# Editing a minibinder against a tyrosine specific protein phosphatases domain-containing protein

The target was a tyrosine specific protein phosphatases domain-containing protein.

Target sequence: MKNFRDLGGNKTEDGRTVKKGLFYRSAKLSNLSENDIKILKELNIKYIFDYRSDEEARKHPSTIISNIKNIRIPAMRELEESGGSFGSIEDMIDGLFEKDGAFNMLNNSYYNLPINNPSYKKLVELIRDYSNLPILNHCTAGKDRTGVGSAIILMILGVSRENIMKDYLKSNDFADKEIERFIEYKPKFKDIPKENLKYIFGVNEEYMKTAFRRIDEEYISVEAYLYGEFNLNKEEIRKLRNQYLE

Starting binder sequence: MRSYDGLRFDSLEELLEFLDDLVELLEDFGFFFKDFGSFRETLTDLPEGSLAFYSKNIRFYRDEDGRFSIRRR

This is the structural model for those sequences.
């Protein structure tokens, strides 16, 4: 399982630590080995939450695992109806040859993710009930849509933005190997500027900062964000923290 | 950005394979391109020795030997 990890162990601002064994993240769960299936069963995963589009899921169907509930709600949704997610294919190709073109493409995709998003609203609804845990959240690469979803979980639990960023940047640990494997399989991509491949296959702190800036534009505080988007008041957050922190 | 010697392809099939792979790659990160099908068809009909402009900065050139290149302006 690529980009797989436990969100547990993250320190909170109030001096506690997120419990291990409750919140997992990964890349897509297609073509899992028998060992991968065994790991997921041993972790007692209750829910797999998939941020991928219908097309992504059709191309790379998730391995079905008995007794694990699967829910998929695309995190990149109707905002694309106006062409807001990306322009024409020609503009994308142009961006790949520009010094910062791929950066801008990825960075702009984070702007709308944290606001009025039915996918993250459902994710938060599930985690309010301890009987739904452990939960694994994923997209295809497990870095962007999953990165924002994991950041929302950690915000609810009181992890600082600095520590959320530190966890997010762990998705870079395998980026160079993924690029090397992709170029080996698709040699024409070696002629794309390496910096643009790094922007695509890795994560950049500016991407997550773009999501944070959008939250700050809409809400005066993290508490206001969590209430406005997810209907979590202070008392509910306190209960979740007492239950999910140690 | 300055001119660069862009990607070269020995055939239309090789060019389309690259573009299909690029679209597939970006779809793995949640992007999608509704106009890609019609764009592919435009490249199929590109005459030898001609240029096609599909953005301000990118040209698709088919040489007199039937080879393709993606070039910057």
């Amino acid at each position: 399982m690529k980009n797989f990890r436990d969100l547990g162990g993250n320190k909170t601002e109030d001096g506690r630590t997120v419990k291990k064994g409750l919140f997992y993240r990964s890349a897509k769960l297609s073509n899992l080995s028998e060992n991968d299936i065994k790991i997921l069963k041993e972790l007692n995963i209750k829910y797999i939450f998939d941020y991928r589009s219908d097309e992504e899921a059709r191309k790379h169907p998730s391995t079905i695992i008995s007794n694990i509930k699967n829910i998929r709600i695309p995190a990149m949704r109707e905002l694309e109806e106006s062409g807001g997610s990306f322009g024409s294919i020609e503009d994308m190709i142009d961006g790949l040859f520009e010094k910062d073109g791929a950066f801008n493409m990825l960075n702009n995709s984070y702007y709308n993710l944290p606001i009025n998003n039915p996918s993250y609203k459902k994710l938060v609804e599930l985690i309010r009930d301890y009987s739904n845990l452990p939960i694994l959240n994923h997209c295809t690469a497990g870095k962007d849509r999953t990165g924002v979803g994991s950041a929302i979980i950690l915000m609810i639990l009181g992890v600082s933005r600095e520590n959320i960023m530190k966890d997010y940047l762990k998705s870079n640990d395998f980026a160079d190997k993924e690029i090397e494997r992709f170029i080996e399989y698709k040699p024409k991509f070696k002629d794309i500027p390496k910096e643009n491949l790094k922007y695509i296959f890795g994560v950049n702190e500016e991407y997550m900062k773009t999501a944070f800036r959008r939250i700050d534009e809409e809400y005066i505080s993290v508490e206001a964000y969590l209430y406005g988007e997810f209907n979590l008041n202070k008392e509910e957050i306190r209960k979740l923290r007492n239950q999910y922190l140690e | 950005m300055r001119s660069y010697d862009g990607l070269r392809f020995d055939s239309l099939e090789e060019l389309l394979e690259f573009l299909d792979d690029l679209v597939e790659l970006l779809e793995d990160f949640g992007f999608f391109f509704k106009d890609f099908g019609s764009f592919r068809e435009t490249l199929t009909d590109l005459p030898e020795g001609s240029l096609a402009f599909y953005s301000k900065n990118i040209r698709f050139y088919r040489d007199e030997d039937g080879r393709f290149s993606i070039r910057r302006r």

Every structure and binding outcome here was computed, and none was measured experimentally.

## The binder's first strand, first helix and adjoining loops

Trial 1. Upon p.Leu7Ile + p.Arg8Asp + p.Phe32Lys, the complex was predicted to form more readily than with the starting binder. Binder Ile7 stayed against target Phe97 and exchanged Asp191 for Lys188 and Ile192. Binder position 8 kept its backbone hydrogen bond to target Lys188 despite the charge reversal, while position 32 only grazed the target before and after. No single edit could be credited. This design became the template, the best so far and the basis for further edits.

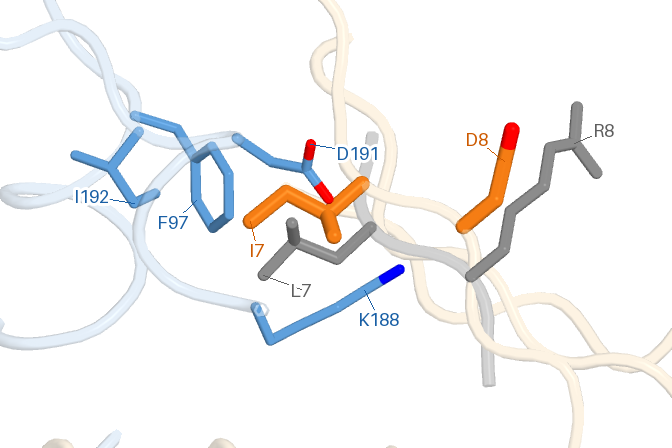
Binder edits p.Leu7Ile + p.Arg8Asp, with old side chains in gray, new ones in orange, and target Phe97, Lys188, Asp191 and Ile192 in blue. Each close-up shows one of several predicted models, with close polar atoms joined by dashes; the discussion ignores those that don't recur across predictions.

Trial 2. After p.Leu22Ile + p.Glu27Arg + p.Gly30Leu, the binder was predicted to hold the target far more loosely than the template did. In the template, binder Leu22 rested on target Met92, Leu96 and Phe189, binder Glu27 paired with target Lys59, and binder Gly30 skimmed the surface. The variant could not be placed reliably and was dropped. Repulsion from Lys59 and crowding where glycine had been were possible causes.

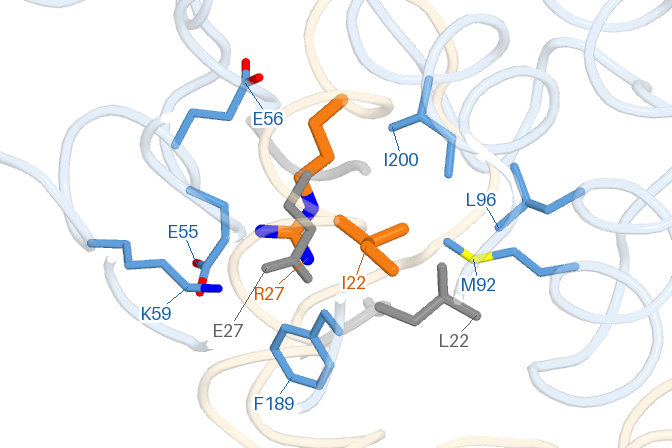
Edits p.Leu22Ile + p.Glu27Arg with target Lys59, Met92, Leu96 and Phe189.

Trial 3. Introduced into the template, p.Tyr4Trp was a neutral change for predicted binding and was not kept. Binder Tyr4 had leaned on target Pro193, whereas tryptophan found no lasting partner, suggesting that this loop contact contributed little.

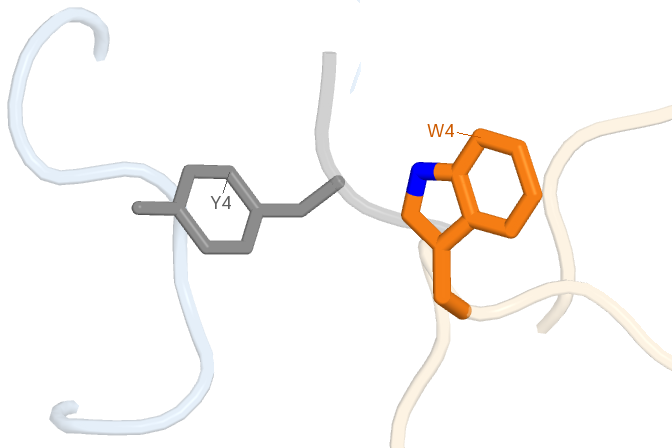
Edit p.Tyr4Trp, with the old binder overlaid on the new pose and no target residue near enough to draw.

Trial 4. What p.Phe33Glu + p.Lys34Leu produced was weaker predicted binding, so the template stood. Binder Phe33 had covered target Gly87, Ser88, Ile89 and Met92. Glutamate instead formed a salt bridge with target Lys59, close to the like-charged Glu55. Binder position 34 traded its salt bridge with target Glu78 for packing against Ser88 and Ile89. Removing the ring from a nonpolar patch plausibly hurt, though the edits were not separated.

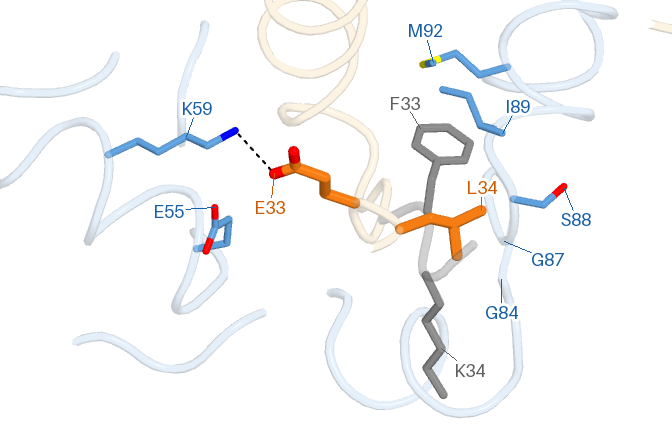
Edits p.Phe33Glu + p.Lys34Leu with target Glu55, Lys59, Ile89 and Met92.

Trial 5. Upon p.Phe18Asp + p.Lys34Met, the modelled complex formed less readily, and both edits were discarded. Binder Phe18 had nestled among target Leu96, Lys188, Phe189 and Ile192. Aspartate retained only Phe189 of these, adding a salt bridge to target Lys186. Binder Met34 touched target Phe86 but gave up the pairing with Glu78. Lost hydrophobic burial was a likely cost, although removing Lys34 might have contributed both here and in trial 4.

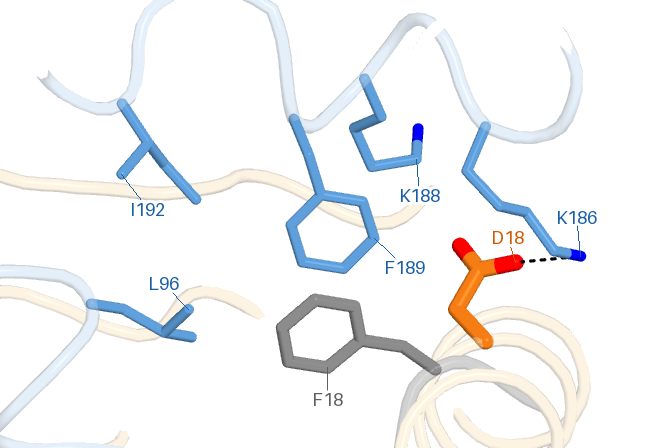
Edit p.Phe18Asp with target Leu96, Lys186, Phe189 and Ile192.

## The end of the first helix and the flanking contacts

Trial 6. After p.Phe29Arg, the binder was predicted to grip the target more tightly than the template did. Binder Phe29 had lain against target Ala141, Lys143 and Ile200. Arginine met target Leu106 and Lys143, formed a salt bridge with Asp144, and hydrogen-bonded to the backbone of Ile200 and Gly202. Its long side chain ends in hydrogen-bond donors, which apparently satisfied polar groups that a phenyl ring could not, outweighing the nearby positive charge of Lys143. This design became the template.

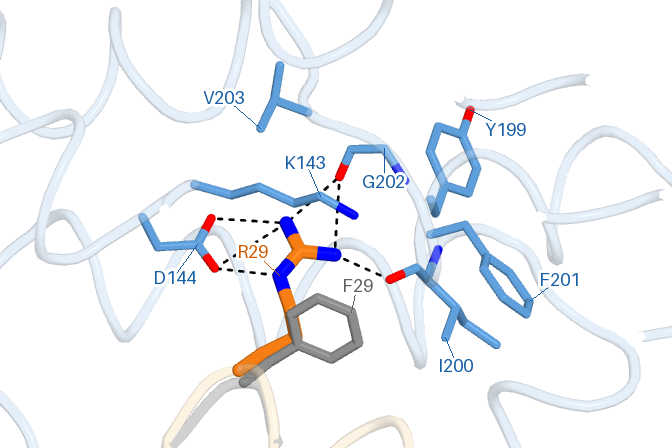
Edit p.Phe29Arg with target Lys143, Asp144, Ile200 and Gly202.

Trial 7. Introduced together, p.Asp8Gln + p.Leu25Trp + p.Ser55Tyr were a setback for predicted binding and were dropped. Binder Leu25 had fitted among target Phe182, Phe189, Ile200 and Phe201, but tryptophan reached only Phe201, perhaps being too bulky to settle there. Binder Tyr55 lost the serine's hydrogen bond to target Asp94, another possible cost. The backbone bond from binder position 8 to target Lys188 survived.

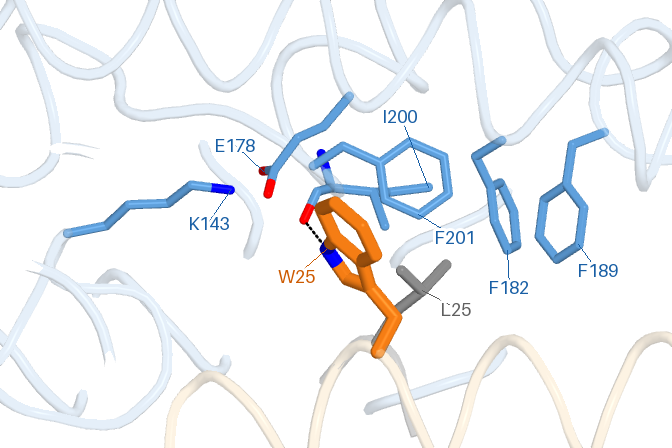
Edit p.Leu25Trp with target Phe182, Phe189, Ile200 and Phe201.

Trial 8. What p.Arg2Asn + p.Tyr4Phe + p.Ile70Lys yielded was weaker computed binding, leaving the template unchanged. Binder Asn2 gained contact with target Lys99, and binder Phe4 spread over target Phe97, Asp191, Ile192 and Pro193. In the binder's fourth strand, however, Lys70 lost the isoleucine's contact with target Phe97. Placing a charge beside this nonpolar surface may have outweighed the gains in the loop.

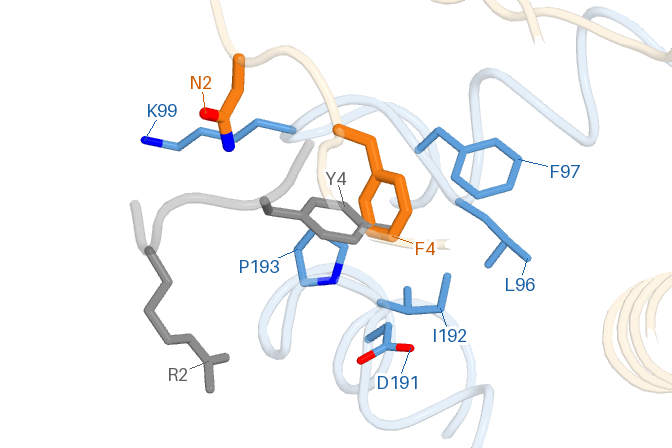
Edits p.Arg2Asn + p.Tyr4Phe with target Phe97, Lys99 and Pro193, the old binder overlaid on the new pose.

Trial 9. Upon p.Phe31Tyr, the complex was predicted to form about as readily as with the template, which kept its phenylalanine. Both rings sat against target Met105, Leu106 and Ser109, and tyrosine added hydrogen bonds to Ser109 and to the backbone of the other two. A hydroxyl gives up bonds to water as it enters an interface, which may explain why the new bonds brought no net gain.

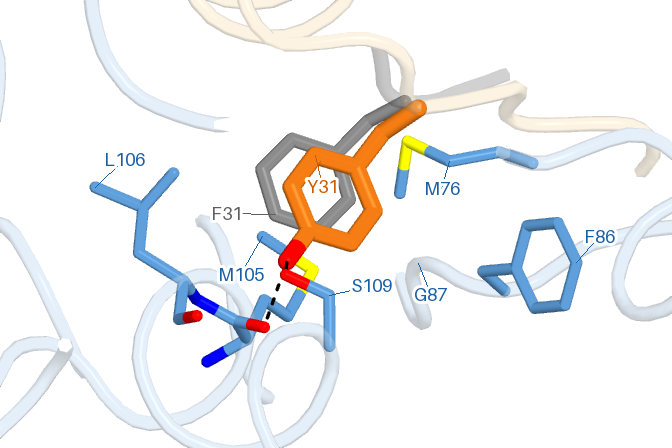
Edit p.Phe31Tyr with target Phe86, Met105, Leu106 and Ser109.

Trial 10. After p.Tyr4Leu, the modelled binder held on about as tightly as the template, and the edit was set aside. Binder Tyr4 had only brushed target Phe97, while leucine settled against Phe97 and Pro193. Closer packing from this loop seemed to count for little.

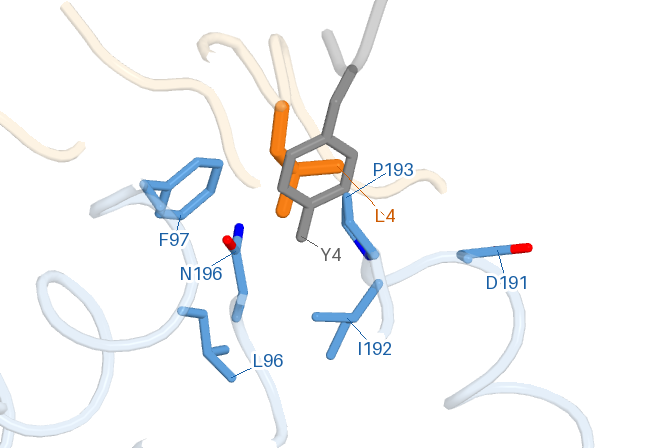
Edit p.Tyr4Leu with target Phe97 and Pro193.

Trial 11. Introduced alone, p.Arg29Val was a setback for computed binding, so arginine stayed. Binder Val29 still touched target Leu106 but lost the salt bridge to Asp144 and the hydrogen bonds to the backbone of Ile200 and Gly202. Salt bridges gained elsewhere, including binder Glu14 with target Lys188, did not compensate. This supported the inference that the site favored arginine's reach and polar tip.

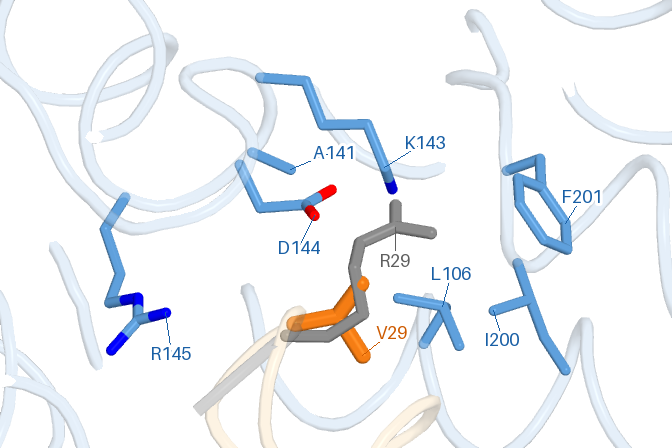
Edit p.Arg29Val with target Leu106, Lys143, Asp144 and Ile200.

## The nonpolar face and its rim

Trial 12. What p.Tyr4Trp + p.Leu25Val produced was essentially unaltered predicted binding, and neither edit was adopted. Binder Trp4 touched target Pro193. Binder Val25 kept target Phe182 and Phe201 while letting go of Phe189 and Ile200. Set beside trial 7, this suggested that position 25 tolerated shrinking better than enlargement, although both trials carried other edits.

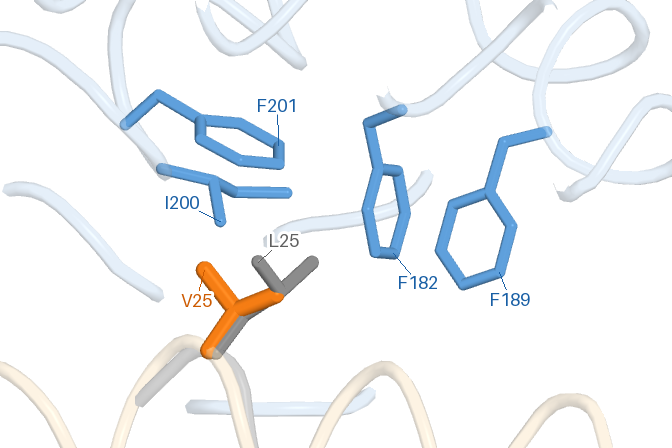
Edit p.Leu25Val with target Phe182, Phe189, Ile200 and Phe201.

Trial 13. Upon p.Ile7Gly + p.Phe31Leu + p.Tyr54Phe, the computed complex formed about as readily, and the template remained. Binder Gly7 lost contact with target Phe97 and Asp191. Binder Leu31 retained target Met105 and Leu106 but not Gly87 or Ser109, while binder Phe54 added target Ile93 to Ile89 and Glu90. Either each change mattered little, or gains and losses cancelled.

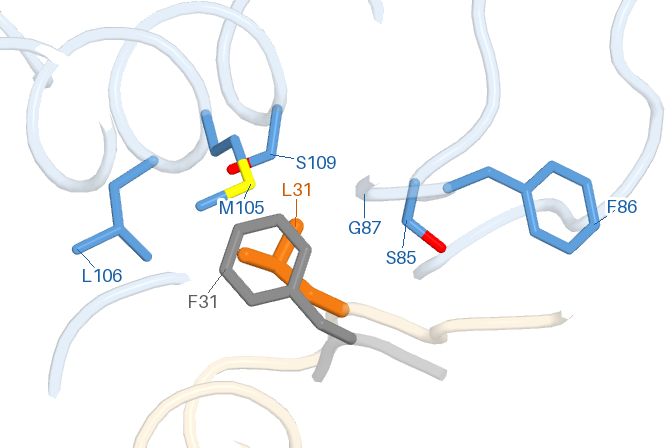
Edit p.Phe31Leu with target Gly87, Met105, Leu106 and Ser109.

Trial 14. After p.Tyr4Glu, the binder was expected to hold the target about as tightly as the template, so tyrosine stayed. Its glancing contact with target Phe97 gave way to no stable contact at all. Aromatic, aliphatic and acidic replacements had now each been neutral alone, pointing to a permissive position.

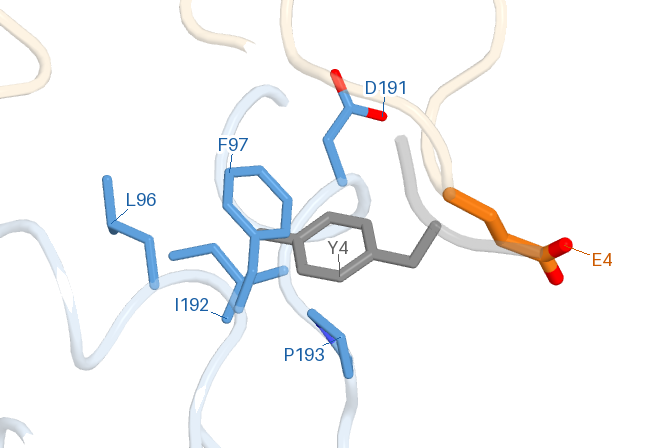
Edit p.Tyr4Glu with target Phe97, Asp191 and Pro193.

Trial 15. Introduced into the first helix, p.Leu22Phe + p.Asp28Glu were neutral for predicted binding and were not carried forward. Binder Phe22 kept target Met92, Leu96 and Phe189 and also reached Gly95 and Ile200. Either acid at binder position 28 rested on target Thr140. Elsewhere, binder Phe33 and Tyr54 lost touch with target Ile89, possibly offsetting the larger ring's gains.

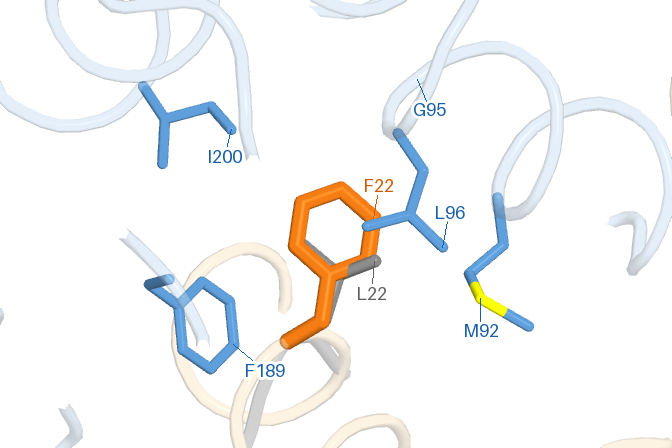
Edit p.Leu22Phe with target Met92, Gly95, Leu96, Phe189 and Ile200.

## Polar side chains of the first helix and the sheet

Trial 16. What p.Asp21Ala gave was much the same modelled binding, and the template was retained. Binder Ala21 still lay against target Lys186 and Phe189, but the aspartate's salt bridge to Lys186 disappeared, as did that from binder Glu17. These pairings appeared dispensable, though a bridge gained between binder Glu27 and target Lys59 may have compensated.

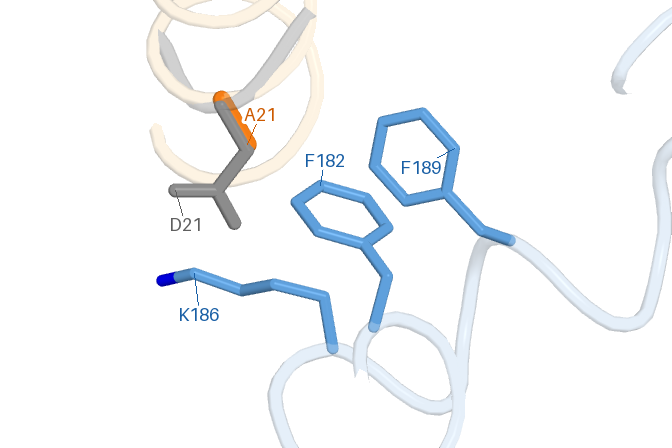
Edit p.Asp21Ala with target Phe182, Lys186 and Phe189.

Trial 17. Upon p.Gly6Leu + p.Asp8Tyr + p.Arg29Asn, the complex was predicted to form less readily, and the edits were rejected. Binder Leu6 made no lasting contact, and binder Tyr8 preserved the backbone bond to target Lys188. Binder Asn29 hydrogen-bonded to target Lys143 but lost arginine's links to Asp144, Ile200 and Gly202. Given trial 11, that loss was the likeliest cause, suggesting that a short polar side chain could not stand in for arginine.

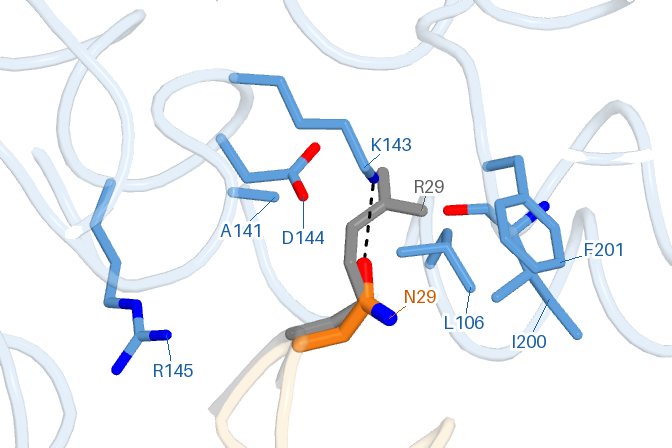
Edit p.Arg29Asn with target Leu106, Lys143, Asp144 and Ile200.

Trial 18. After p.Asp5Gln + p.Tyr54Asn, the binder was predicted to hold on more tightly than the template did, and both edits were kept. Binder Gln5 lay against target Phe97, where aspartate had made no stable contact. Binder Asn54 gave up the tyrosine's contacts with target Ile89 and Glu90. Elsewhere, binder Leu19 reached target Ile93, binder Glu14 and Glu27 paired with target Lys188 and Lys59 respectively, and binder Ile70 left target Phe97. These mixed changes did not reveal which edit helped.

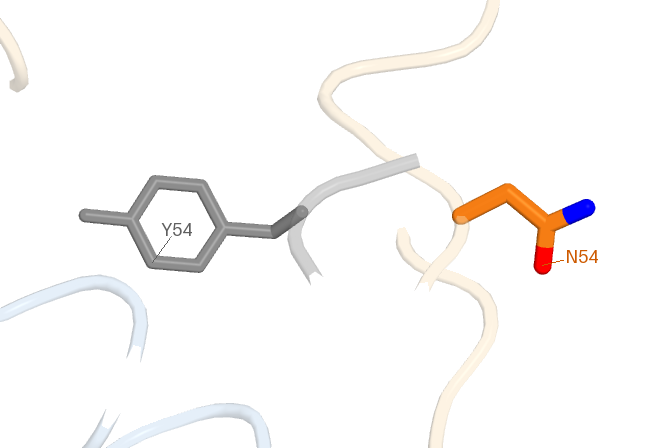
Edit p.Tyr54Asn, with the old binder overlaid on the new pose and no target residue near enough to draw.

## The whole interface

The design from trial 18 was the best overall, with far better predicted binding than the start. It carried p.Asp5Gln + p.Leu7Ile + p.Arg8Asp + p.Phe29Arg + p.Phe32Lys + p.Tyr54Asn.

Final binder sequence: MRSYQGIDFDSLEELLEFLDDLVELLEDRGFKFKDFGSFRETLTDLPEGSLAFNSKNIRFYRDEDGRFSIRRR

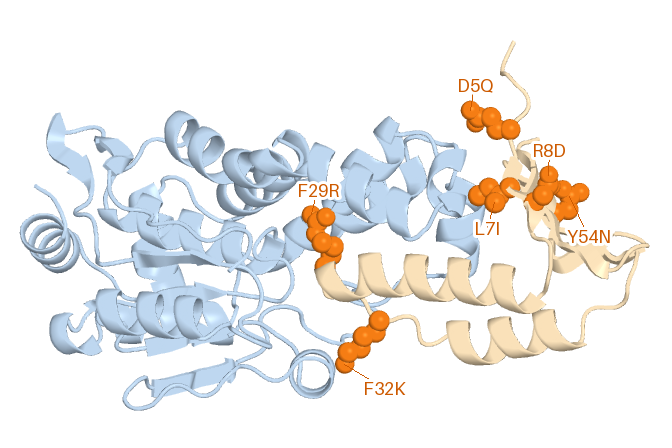
The final complex, with the target in pale blue, the binder in pale orange and side chains that differ from the start as orange spheres.

The predictions most clearly favored arginine at binder position 29, reaching target Asp144 and the backbone of Ile200 and Gly202. Phenylalanine and valine both did worse in isolation.

Around that polar anchor, they favored a nonpolar face. Binder Phe18, Leu22, Leu25 and Leu26 covered the target surface formed by Met92, Leu96, Phe182, Phe189, Ile200 and Phe201. Binder Phe31 and Phe33 covered target Ile89, Met105 and Leu106, and binder Ile70 met target Ile93 and Leu96. Some variation was tolerated, including Phe22, Val25, and Tyr31 or Leu31 in the binder.

At the rim, binder position 4 accepted varied side chains, position 8 bonded through its backbone whatever the residue tried, and position 21 did not need its charge. Extra contacts alone did not ensure a gain.

On the less certain evidence of combined edits, the predictions favored keeping binder Lys34 and Ser55. They argued against charges at binder positions 18, 33 and 70, against tryptophan at 25, and most strongly against p.Leu22Ile + p.Glu27Arg + p.Gly30Leu.